The target is a Barstar (barnase inhibitor) domain-containing protein from Planctopirus, or possibly one domain of it: MSSENLPYARCFEPLSPVQLAVGVFIVTIPARISSKQTLLDIYSQQLGCPWFGHNWDALADALNDLSWLHDRPVVIRHEDLPFGPGRRSRNVYLDVLAEAVSRWQVDDPGRLRVLFPEADLADLCDLAHRFDQSQ

The starting binder is an antibody Fv, with heavy-chain and light-chain variable domains: VH: EVQLVESGGGLVQPDGSLRLSCAVSGYFYRIYTRMNWIRQTPGKGLEWVASVSFSELRSYNPSVKGRITISRDGSKNTFYLQMNSLRAEDTAVYYCAKGFLVIGGGLLDVWGQGTLVTVSS VL: DIQLTQSPSSLSASVGDRVTITCRASKSPGSRRRSYPNWYQQKPGRAPKLLIYAKDKLQSGVPSRFSGSGSGTDFTLTISSLQPEDFATYYCQQSRGRTLTFGQGTKVEIK

This is the structural model for those sequences.
């Protein structure tokens, strides 16, 4: 297989000290987010996107654009995996993040980074396999 | 070996509607896959129309201005393009194409053979 | 919105010739954002076929006479020694955000 169907874990990084240097833009997603509306409200409040709609497609558009932040590096830090295991919202959210990171990793490496606790990254591999199996 | 087969094209009146189908066979890792509709006219060449992920995230070319909806039927491994309020400029060969996120998510590595949509004047 | 302009729109060449096709993007994606075109070959009555992805990577099964290069907003597809089966139309394509854009095509004809 010459092209790689990579698990989510290759798009995401473990939590690490993030320097709050001038120019770094940080979004913090707190633990125990259990609803789509709560997650999107956090993005609406923190991302600063002037045209943010409250839906998955709008979040995807915003994370793939970032133009209102000019060239600032963006870091999205998670305290855990949002939503419960097996919830559709978790799968959709991780898909939104993975698409955006994958495009930025090519277009402008380091522009968008998405961090999860190390223990949760192991769960992401299992989640990717279960999602693929269910489709 | 992944194969894509389009169907549903044909002759339609202006302001009419048409639903195109793309049947997908073969194995691929779905989590990084986007399904696309691309259309082709002699005057405009290749034009991207819409994309949908297996988690049902969707994106559209602004030129289709809410007249077109892409969707998926997971139980049948089939993707659809619903086209409404059709105009002469929508006359084209419509291709279904598989996208892949390995390098920025923009490449189209598998294509169907296309289905012709003709909007009569 | 990105526009991709290919040059030339058409060309005539003989078997064995070196052929060069240029794709120019109308805008840089940002000061550090790299633009990675893909290249497709299309023969009459058939669907496009991926040749080159990510600027310079050869798709499986594509002959090594095809190559890609470039930087910034200017990219090139090269056929080092044109073969009879290479007469076709070639398209460049890029994505920005969640949208895809194609060049207008370059037709390569037999002289």
């Amino acid at each position: 297989m010459s092209s790689e169907n990579l698990p989510y874990a290759r798009c995401f990084e473990p939590l690490s000290p993030v320097q709050l240097a001038v120019g770094v833009f940080i979004v913090t997603i707190p633990a125990r987010i259990s609803s789509k509306q709560t997650l999107l409200d956090i993005y609406s409040q923190q991302l600063g996107c002037p045209w943010f709609g409250h839906n998955w497609d709008a979040l995807a558009d915003a994370l793939n654009d970032l133009s209102w932040l000019h060239d600032r590096p963006v870091v999205i830090r998670h305290e855990d995996l949002p939503f419960g295991p097996g919830r559709r919202s978790r799968n959709v959210y991780l898909d939104v993040l993975a698409e955006a990171v994958s495009r930025w990793q090519v277009d402008d490496p380091g522009r968008l980074r998405v961090l999860f606790p190390e223990a949760d990254l192991a769960d992401l591999c299992d989640l990717a396999h279960r999602f693929d199996q269910s489709q | 070996e992944v194969q894509l087969v389009e169907s549903g094209g044909g002759l339609v009146q202006p302001d009419g509607s048409l639903r195109l189908s793309c049947a997908v066979s073969g194995y691929f890792y779905r989590i990084y896959t986007r399904m696309n509709w691309i259309r082709q006219t002699p005057g405009k060449g290749l034009e991207w129309v819409a994309s949908v992920s297996f988690s049902e995230l969707r994106s559209y070319n602004p030129s289709v201005k809410g007249r077109i909806t892409i969707s998926r039927d997971g139980s049948k491994n089939t993707f659809y393009l619903q086209m409404n309020s059709l105009r002469a400029e929508d006359t084209a060969v419509y291709y279904c194409a598989k996208g892949f996120l390995v390098i920025g998510g923009g490449l189209l590595d598998v294509w169907g053979q296309g289905t012709l949509v003709t909007v009569s004047s | 919105d990105i526009q991709l302009t290919q040059s030339p729109s058409s060309l005539s060449a003989s078997v064995g010739d070196r052929v060069t096709i240029t794709c120019r993007a109308s805008k840089s994606p940002g000061s550090r954002r790299r633009s990675y075109p893909n290249w497709y070959q299309q023969k009459p009555g058939r669907a496009p076929k991926l040749l080159i992805y990510a600027k310079d990577k050869l798709q499986s099964g594509v002959p090594s006479r095809f190559s890609g290069s470039g930087s910034g907003t200017d990219f090139t597809l090269t056929i080092s020694s044109l073969q009879p089966e290479d007469f076709a139309t070639y398209y460049c394509q890029q994505s920005r955000g969640r949208t895809l854009t194609f060049g207008q095509g370059t037709k390569v004809e037999i002289k």

Every structure and outcome here comes from a model's prediction, and none from an experiment. Numbering runs sequentially along each chain. Binder residues are marked heavy-chain or light-chain, and unmarked residues belong to the target.

The site is largely helical. At the start, the first heavy-chain loop lies against residues near the target's two ends, including Pro7, Tyr8 and Phe131. The second sits on Val92, Asp95 and Val96, and the third reaches Glu99 and Arg103. The light-chain loops face the acidic Asp57, Asp61, Asp71, Asp107 and Asp108.

The first step, heavy-chain I103R, is favored by the calculation and becomes the working design. Isoleucine and arginine alike only graze Val106 from this third-loop position, so the local contacts do not explain the gain. Elsewhere, light-chain Arg98 gains a salt bridge with Glu99 and light-chain Arg34 settles against Asp107, while heavy-chain Phe54 leaves Gln135. The benefit may be indirect.

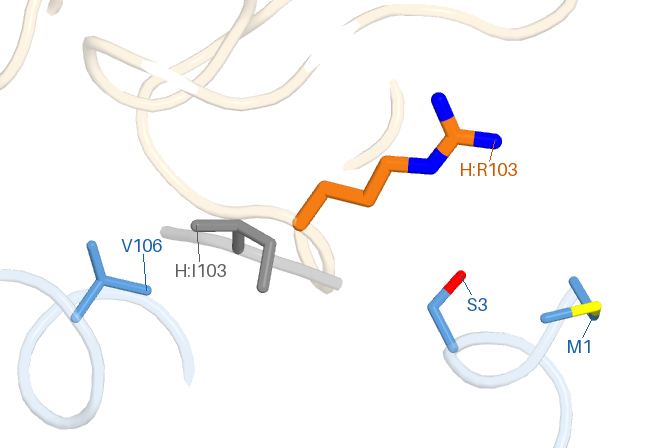
Heavy-chain I103R, with the old side chain in gray, the new one in orange, and target Met1, Ser3 and Val106 in blue. Dashes in these pictures mark polar contacts in a single prediction; only those that persist from model to model count as bonds in the text.

Light-chain S31H makes the design less likely to bind, by the model, and is dropped. The serine, in the first light-chain loop, hydrogen-bonds to Asp71, whereas the histidine here only rests against it. Heavy-chain Tyr29 also loses contact with Asp132. Either loss could contribute in this setting.

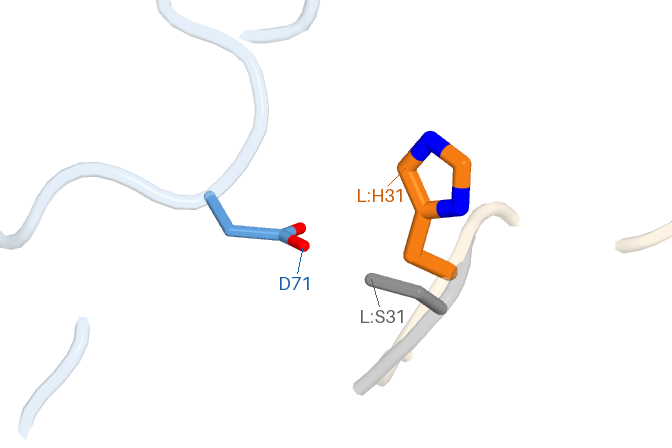
Light-chain S31H beside target Asp71.

Next, heavy-chain L107V is strongly disfavored, so the leucine stays. This third-loop residue has no stable contact with the target, yet with valine the model cannot place the antibody with confidence. No lost contact at this position accounts for that. Perhaps the shorter, beta-branched side chain supports the loop less well.

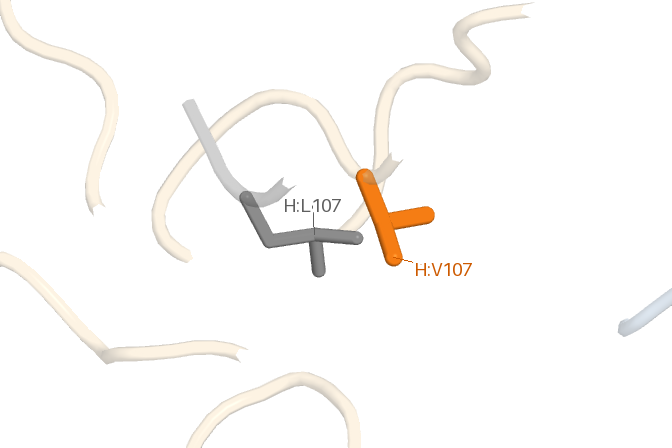
Heavy-chain L107V, with no target residue near enough to be drawn.

Heavy-chain L57W/S59R with light-chain Y36L is more likely to bind, by the model, and all three substitutions enter the working design. In the second heavy-chain loop, the old leucine lies against Trp56, Asp95 and Val96. Tryptophan gives up Trp56, keeps the others, spreads onto Ala60, Val92 and Glu99, and hydrogen-bonds to Asp57. Its broad ring and NH donor plausibly suit a nonpolar patch edged with acids.

Nearby, heavy-chain Arg59 forms a salt bridge with Glu99, where the short serine makes no lasting contact. Light-chain Leu36 merely brushes Val106 and Asp107, replacing a tyrosine with no regular partner. The antibody also shifts: heavy-chain Ile31 gains Phe12 and Ala98, heavy-chain Tyr32 gains Cys11, and some contacts with Asp132 lapse. The tryptophan and arginine look the likelier contributors, but no substitution is tested separately.

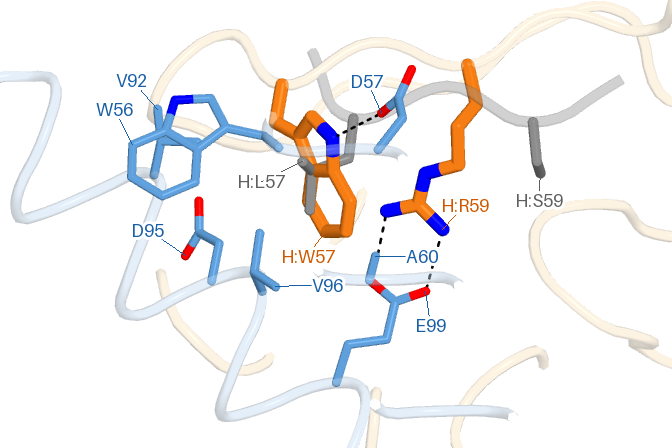
Heavy-chain L57W/S59R among target Trp56, Asp57, Ala60, Val92, Asp95, Val96 and Glu99.

With light-chain R96S the prediction is essentially unchanged, and the working design keeps its arginine. That side chain, in the third light-chain loop, only skims the target's Arg103, and serine has no persistent contact. There appears to be little here to lose.

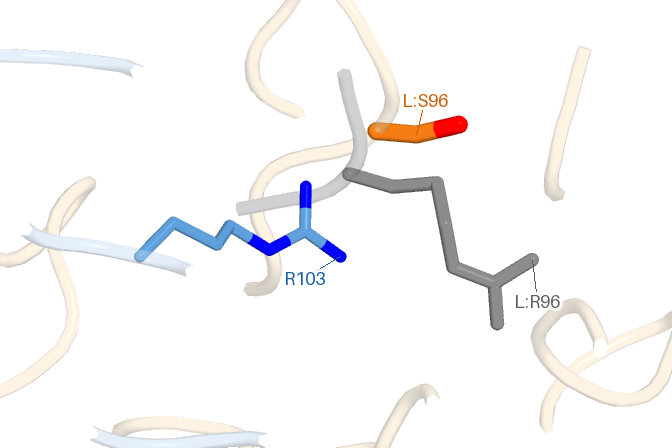
Light-chain R96S near target Arg103.

Heavy-chain I31F is disfavored by the calculation and set aside. The isoleucine, in the first heavy-chain loop, nestles among Tyr8, Phe12, Leu94 and Ala98. Phenylalanine keeps only Tyr8 from that group and meets Ala128 and Phe131 as the antibody moves. Heavy-chain Arg34 also loses its hydrogen bond to the Asp95 backbone. Isoleucine and phenylalanine are both hydrophobic, so the difference probably lies in shape, with the compact branch fitting better than the flat ring.

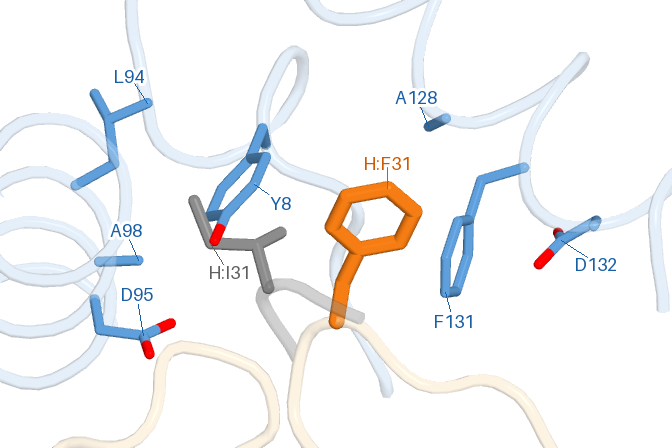
Heavy-chain I31F with target Tyr8, Leu94, Ala98, Ala128 and Phe131.

The next step combines heavy-chain F28N/I31F with light-chain S31H, and the result is less likely to bind, by the model. Heavy-chain Phe28 has a backbone hydrogen bond to His129 and leans on Phe131, while the asparagine touches Gln135 instead. Heavy-chain Phe31 keeps Tyr8 and Ala98 and adds Asp95, but again misses Phe12 and Leu94. Light-chain His31 now hydrogen-bonds to Asp71, which the serine no longer holds in the working design, so histidine can make that bond after all. With the pose also shifting, the cost cannot be divided among the substitutions, and none is kept.

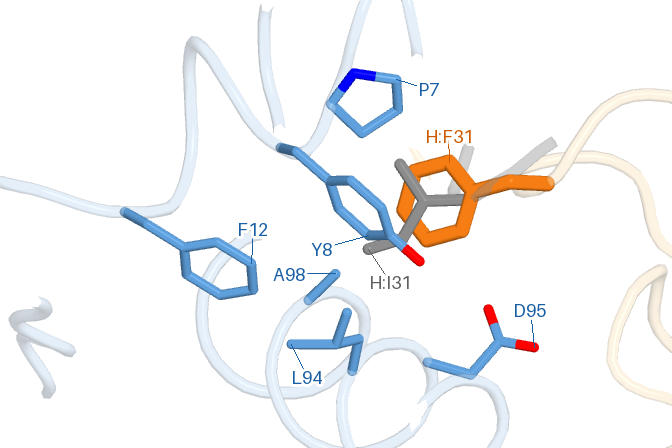
Heavy-chain I31F with target Pro7, Tyr8, Phe12, Leu94, Asp95 and Ala98.

Light-chain R32Y is far less likely to bind, by the model, and is discarded. The arginine, in the first light-chain loop, forms salt bridges with Asp71 and Asp108, despite lying close to the positive Arg111. Tyrosine only glances off Asp65 and Ser67. The antibody is displaced, and heavy-chain Ile31 comes away from Phe12 and Ala98. A neutral ring seems a poor substitute for a long, positive side chain between acids.

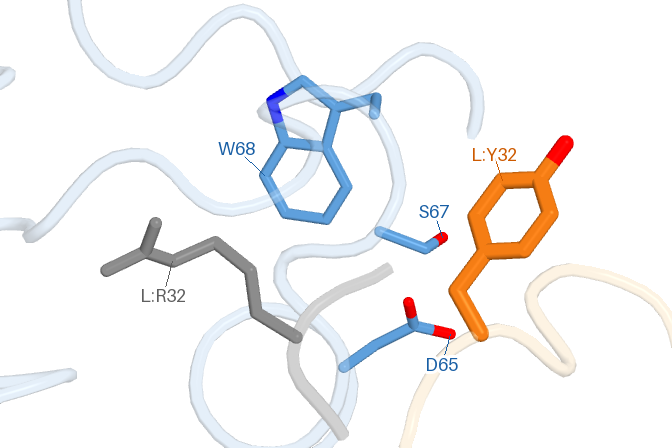
Light-chain R32Y near target Asp65, Ser67 and Trp68, with the old binder overlaid on the new pose.

Heavy-chain V102R with light-chain R32Y/S95D is heavily disfavored, leaving the working design as it is. In the third heavy-chain loop, the valine has no lasting contact and the arginine barely reaches Glu4, Asn5 and Ser102. Light-chain Tyr32 hydrogen-bonds to Asp61 and rests on Asn64, but the bridges to Asp71 and Asp108 are gone. Light-chain Asp95, in that chain's third loop, keeps the serine's backbone hydrogen bond to the target's Arg103 and adds a salt bridge, though it sits near the like-charged Glu99. Light-chain R32Y is very costly alone and could account for the result, so the other effects remain unknown.

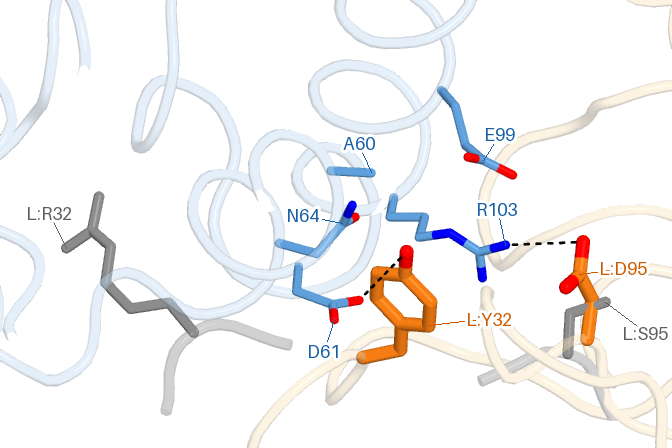
Light-chain R32Y/S95D with target Ala60, Asp61, Asn64, Glu99 and Arg103, the old binder overlaid on the new pose.

For heavy-chain I31F/L101I with light-chain R32Y, the model finds binding much less likely, and nothing is carried forward. In the shifted complex, heavy-chain Phe31 leaves the isoleucine's hydrophobic patch and just brushes Phe131. In the third loop, heavy-chain Leu101 presses on Glu99, but its replacement only grazes Asp95 and Glu99. Light-chain Tyr32 finds no stable partner in place of the arginine's salt bridges. Two of these substitutions are already disfavored singly, so the step says little about heavy-chain L101I.

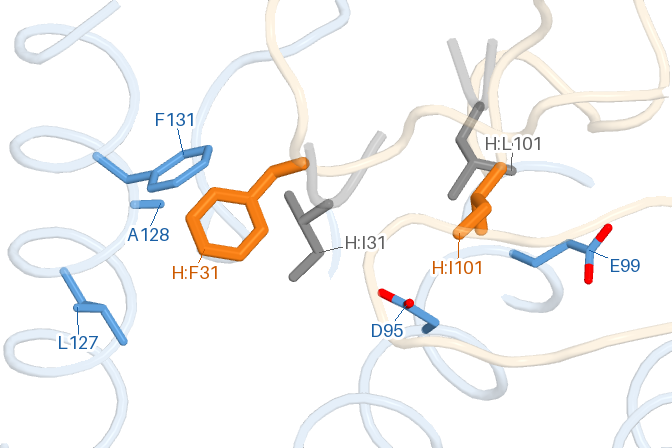
Heavy-chain I31F/L101I with target Asp95, Glu99, Leu127, Ala128 and Phe131, the old binder overlaid on the new pose.

Light-chain R32N is disfavored by the calculation, and the arginine stays. Asparagine lies against Ser67, without the bridges to Asp71 and Asp108, and nearby light-chain Arg34 loses its hold on Val106 and Asp107. A small polar residue and a large aromatic one both fall short here, which suggests that arginine's charge and reach matter.

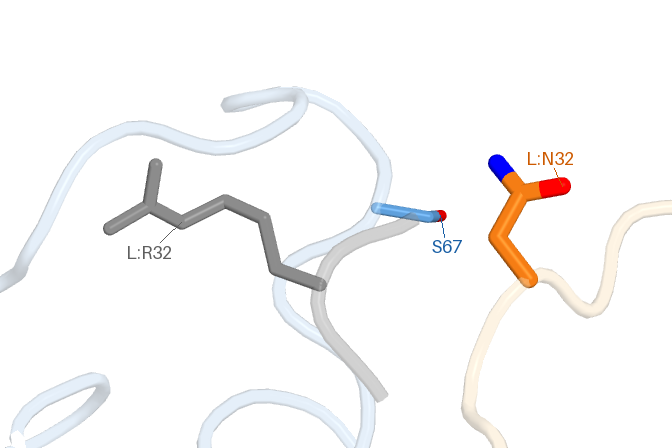
Light-chain R32N beside target Ser67, with the old binder overlaid on the new pose.

Heavy-chain S55T is strongly disfavored and is not adopted. In the second heavy-chain loop, the serine fits against Asn91 and Val92 and hydrogen-bonds to Asp95, while its backbone bonds to Arg88. Threonine keeps Asn91 and the Asp95 bond but loses Arg88 and Val92. The antibody shifts, drawing heavy-chain Ile31 off Phe12 and Ala98. Since the hydroxyl survives, a reasonable inference is that the added methyl group has too little room against the helix.

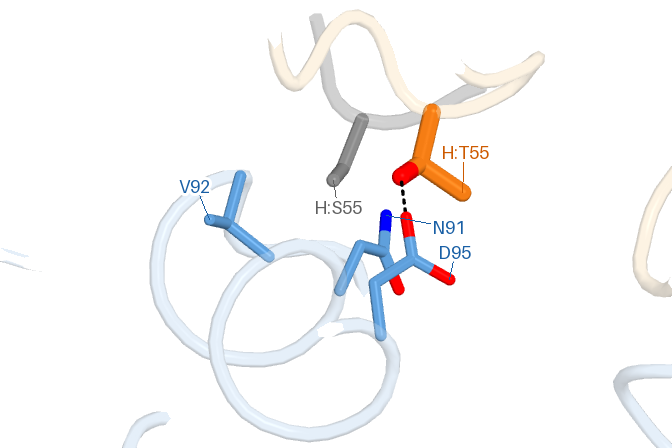
Heavy-chain S55T with target Asn91, Val92 and Asp95.

Heavy-chain F28L/G104P with light-chain R34K is about as likely to bind as the working design, by the model, and does not replace it. Heavy-chain Leu28 loses the phenylalanine's contacts with His129 and Phe131. In the third loop, heavy-chain Pro104 sits against the target's Arg103 and Val106, which glycine hardly touches. Light-chain Lys34 preserves the arginine's charge, its hydrogen bond to the Val106 backbone and its contact with Asp107. Gains and losses may cancel. Heavy-chain Ile31 leaves Phe12 and Ala98 in this shifted pose too, so that loss alone is unlikely to explain the large penalties in other steps.

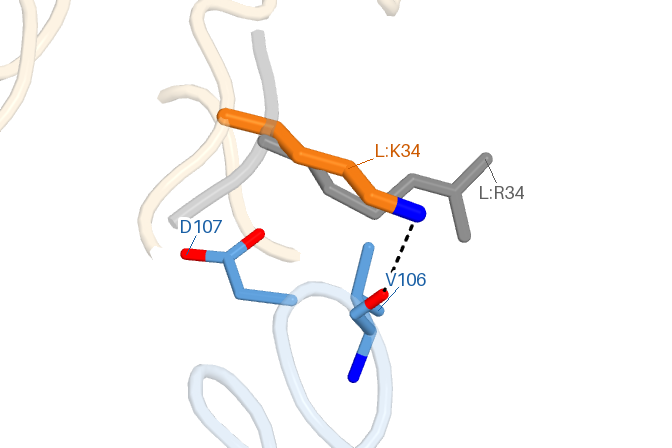
Light-chain R34K beside target Val106 and Asp107.

Heavy-chain Y32R makes binding far less likely, by the model, so the tyrosine remains. From the first heavy-chain loop, it lies against Pro7 and Cys11 and hydrogen-bonds to the Pro7 backbone. Arginine makes only slight contact with those residues, and as the pose changes, neighboring heavy-chain Tyr29 and heavy-chain Ile31 lose packing too. This surface probably suits a flat ring with a hydroxyl better than a flexible, charged chain.

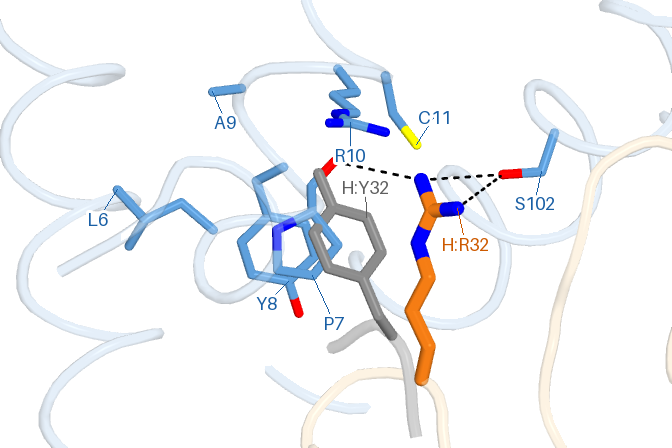
Heavy-chain Y32R with target Leu6 through Cys11 and Ser102.

The best design overall carries heavy-chain L57W/S59R/I103R and light-chain Y36L. It is far more likely to bind than the start, by the model, and its interface is predicted with confidence. Its sequence is: VH: EVQLVESGGGLVQPDGSLRLSCAVSGYFYRIYTRMNWIRQTPGKGLEWVASVSFSEWRRYNPSVKGRITISRDGSKNTFYLQMNSLRAEDTAVYYCAKGFLVRGGGLLDVWGQGTLVTVSS VL: DIQLTQSPSSLSASVGDRVTITCRASKSPGSRRRSLPNWYQQKPGRAPKLLIYAKDKLQSGVPSRFSGSGSGTDFTLTISSLQPEDFATYYCQQSRGRTLTFGQGTKVEIK

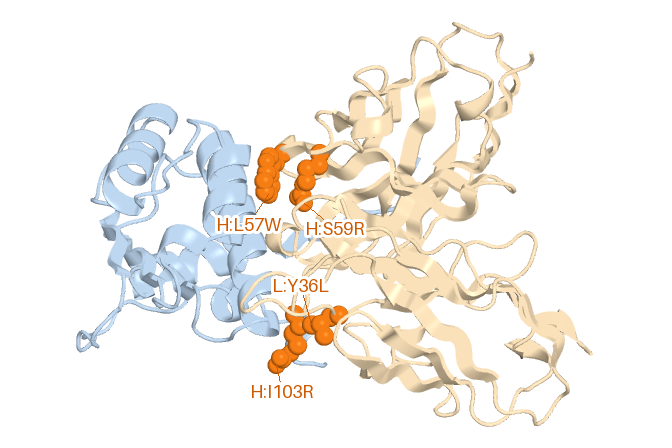
The whole final complex, with the target in pale blue, the binder in pale orange and the side chains that differ from the start as orange spheres.

Against this target, the predictions favor well-fitted packing from the heavy chain and positive side chains facing the acids. In the first loop, that means a compact hydrophobic residue like heavy-chain Ile31 among Tyr8, Phe12, Leu94 and Ala98, and the ring and hydroxyl of heavy-chain Tyr32 at Pro7. In the second, it means the small heavy-chain Ser55 at Asp95, the broad heavy-chain Trp57 over Val92 and Val96, and the positive heavy-chain Arg59 at Glu99, the last two supported only as part of a combination. A long, positive side chain is favored at light-chain Arg32, between Asp71 and Asp108. Light-chain Arg33 and light-chain Arg98 also pair with acids, though neither is varied, and heavy-chain Arg103 is favored without a clear contact to explain it.

The predictions argue against tyrosine or asparagine at light-chain position 32 and histidine at light-chain position 31. In the heavy chain, they disfavor phenylalanine at 31, arginine at 32 and threonine at 55. Even a conservative substitution with no target contact calls for care, as heavy-chain L107V shows.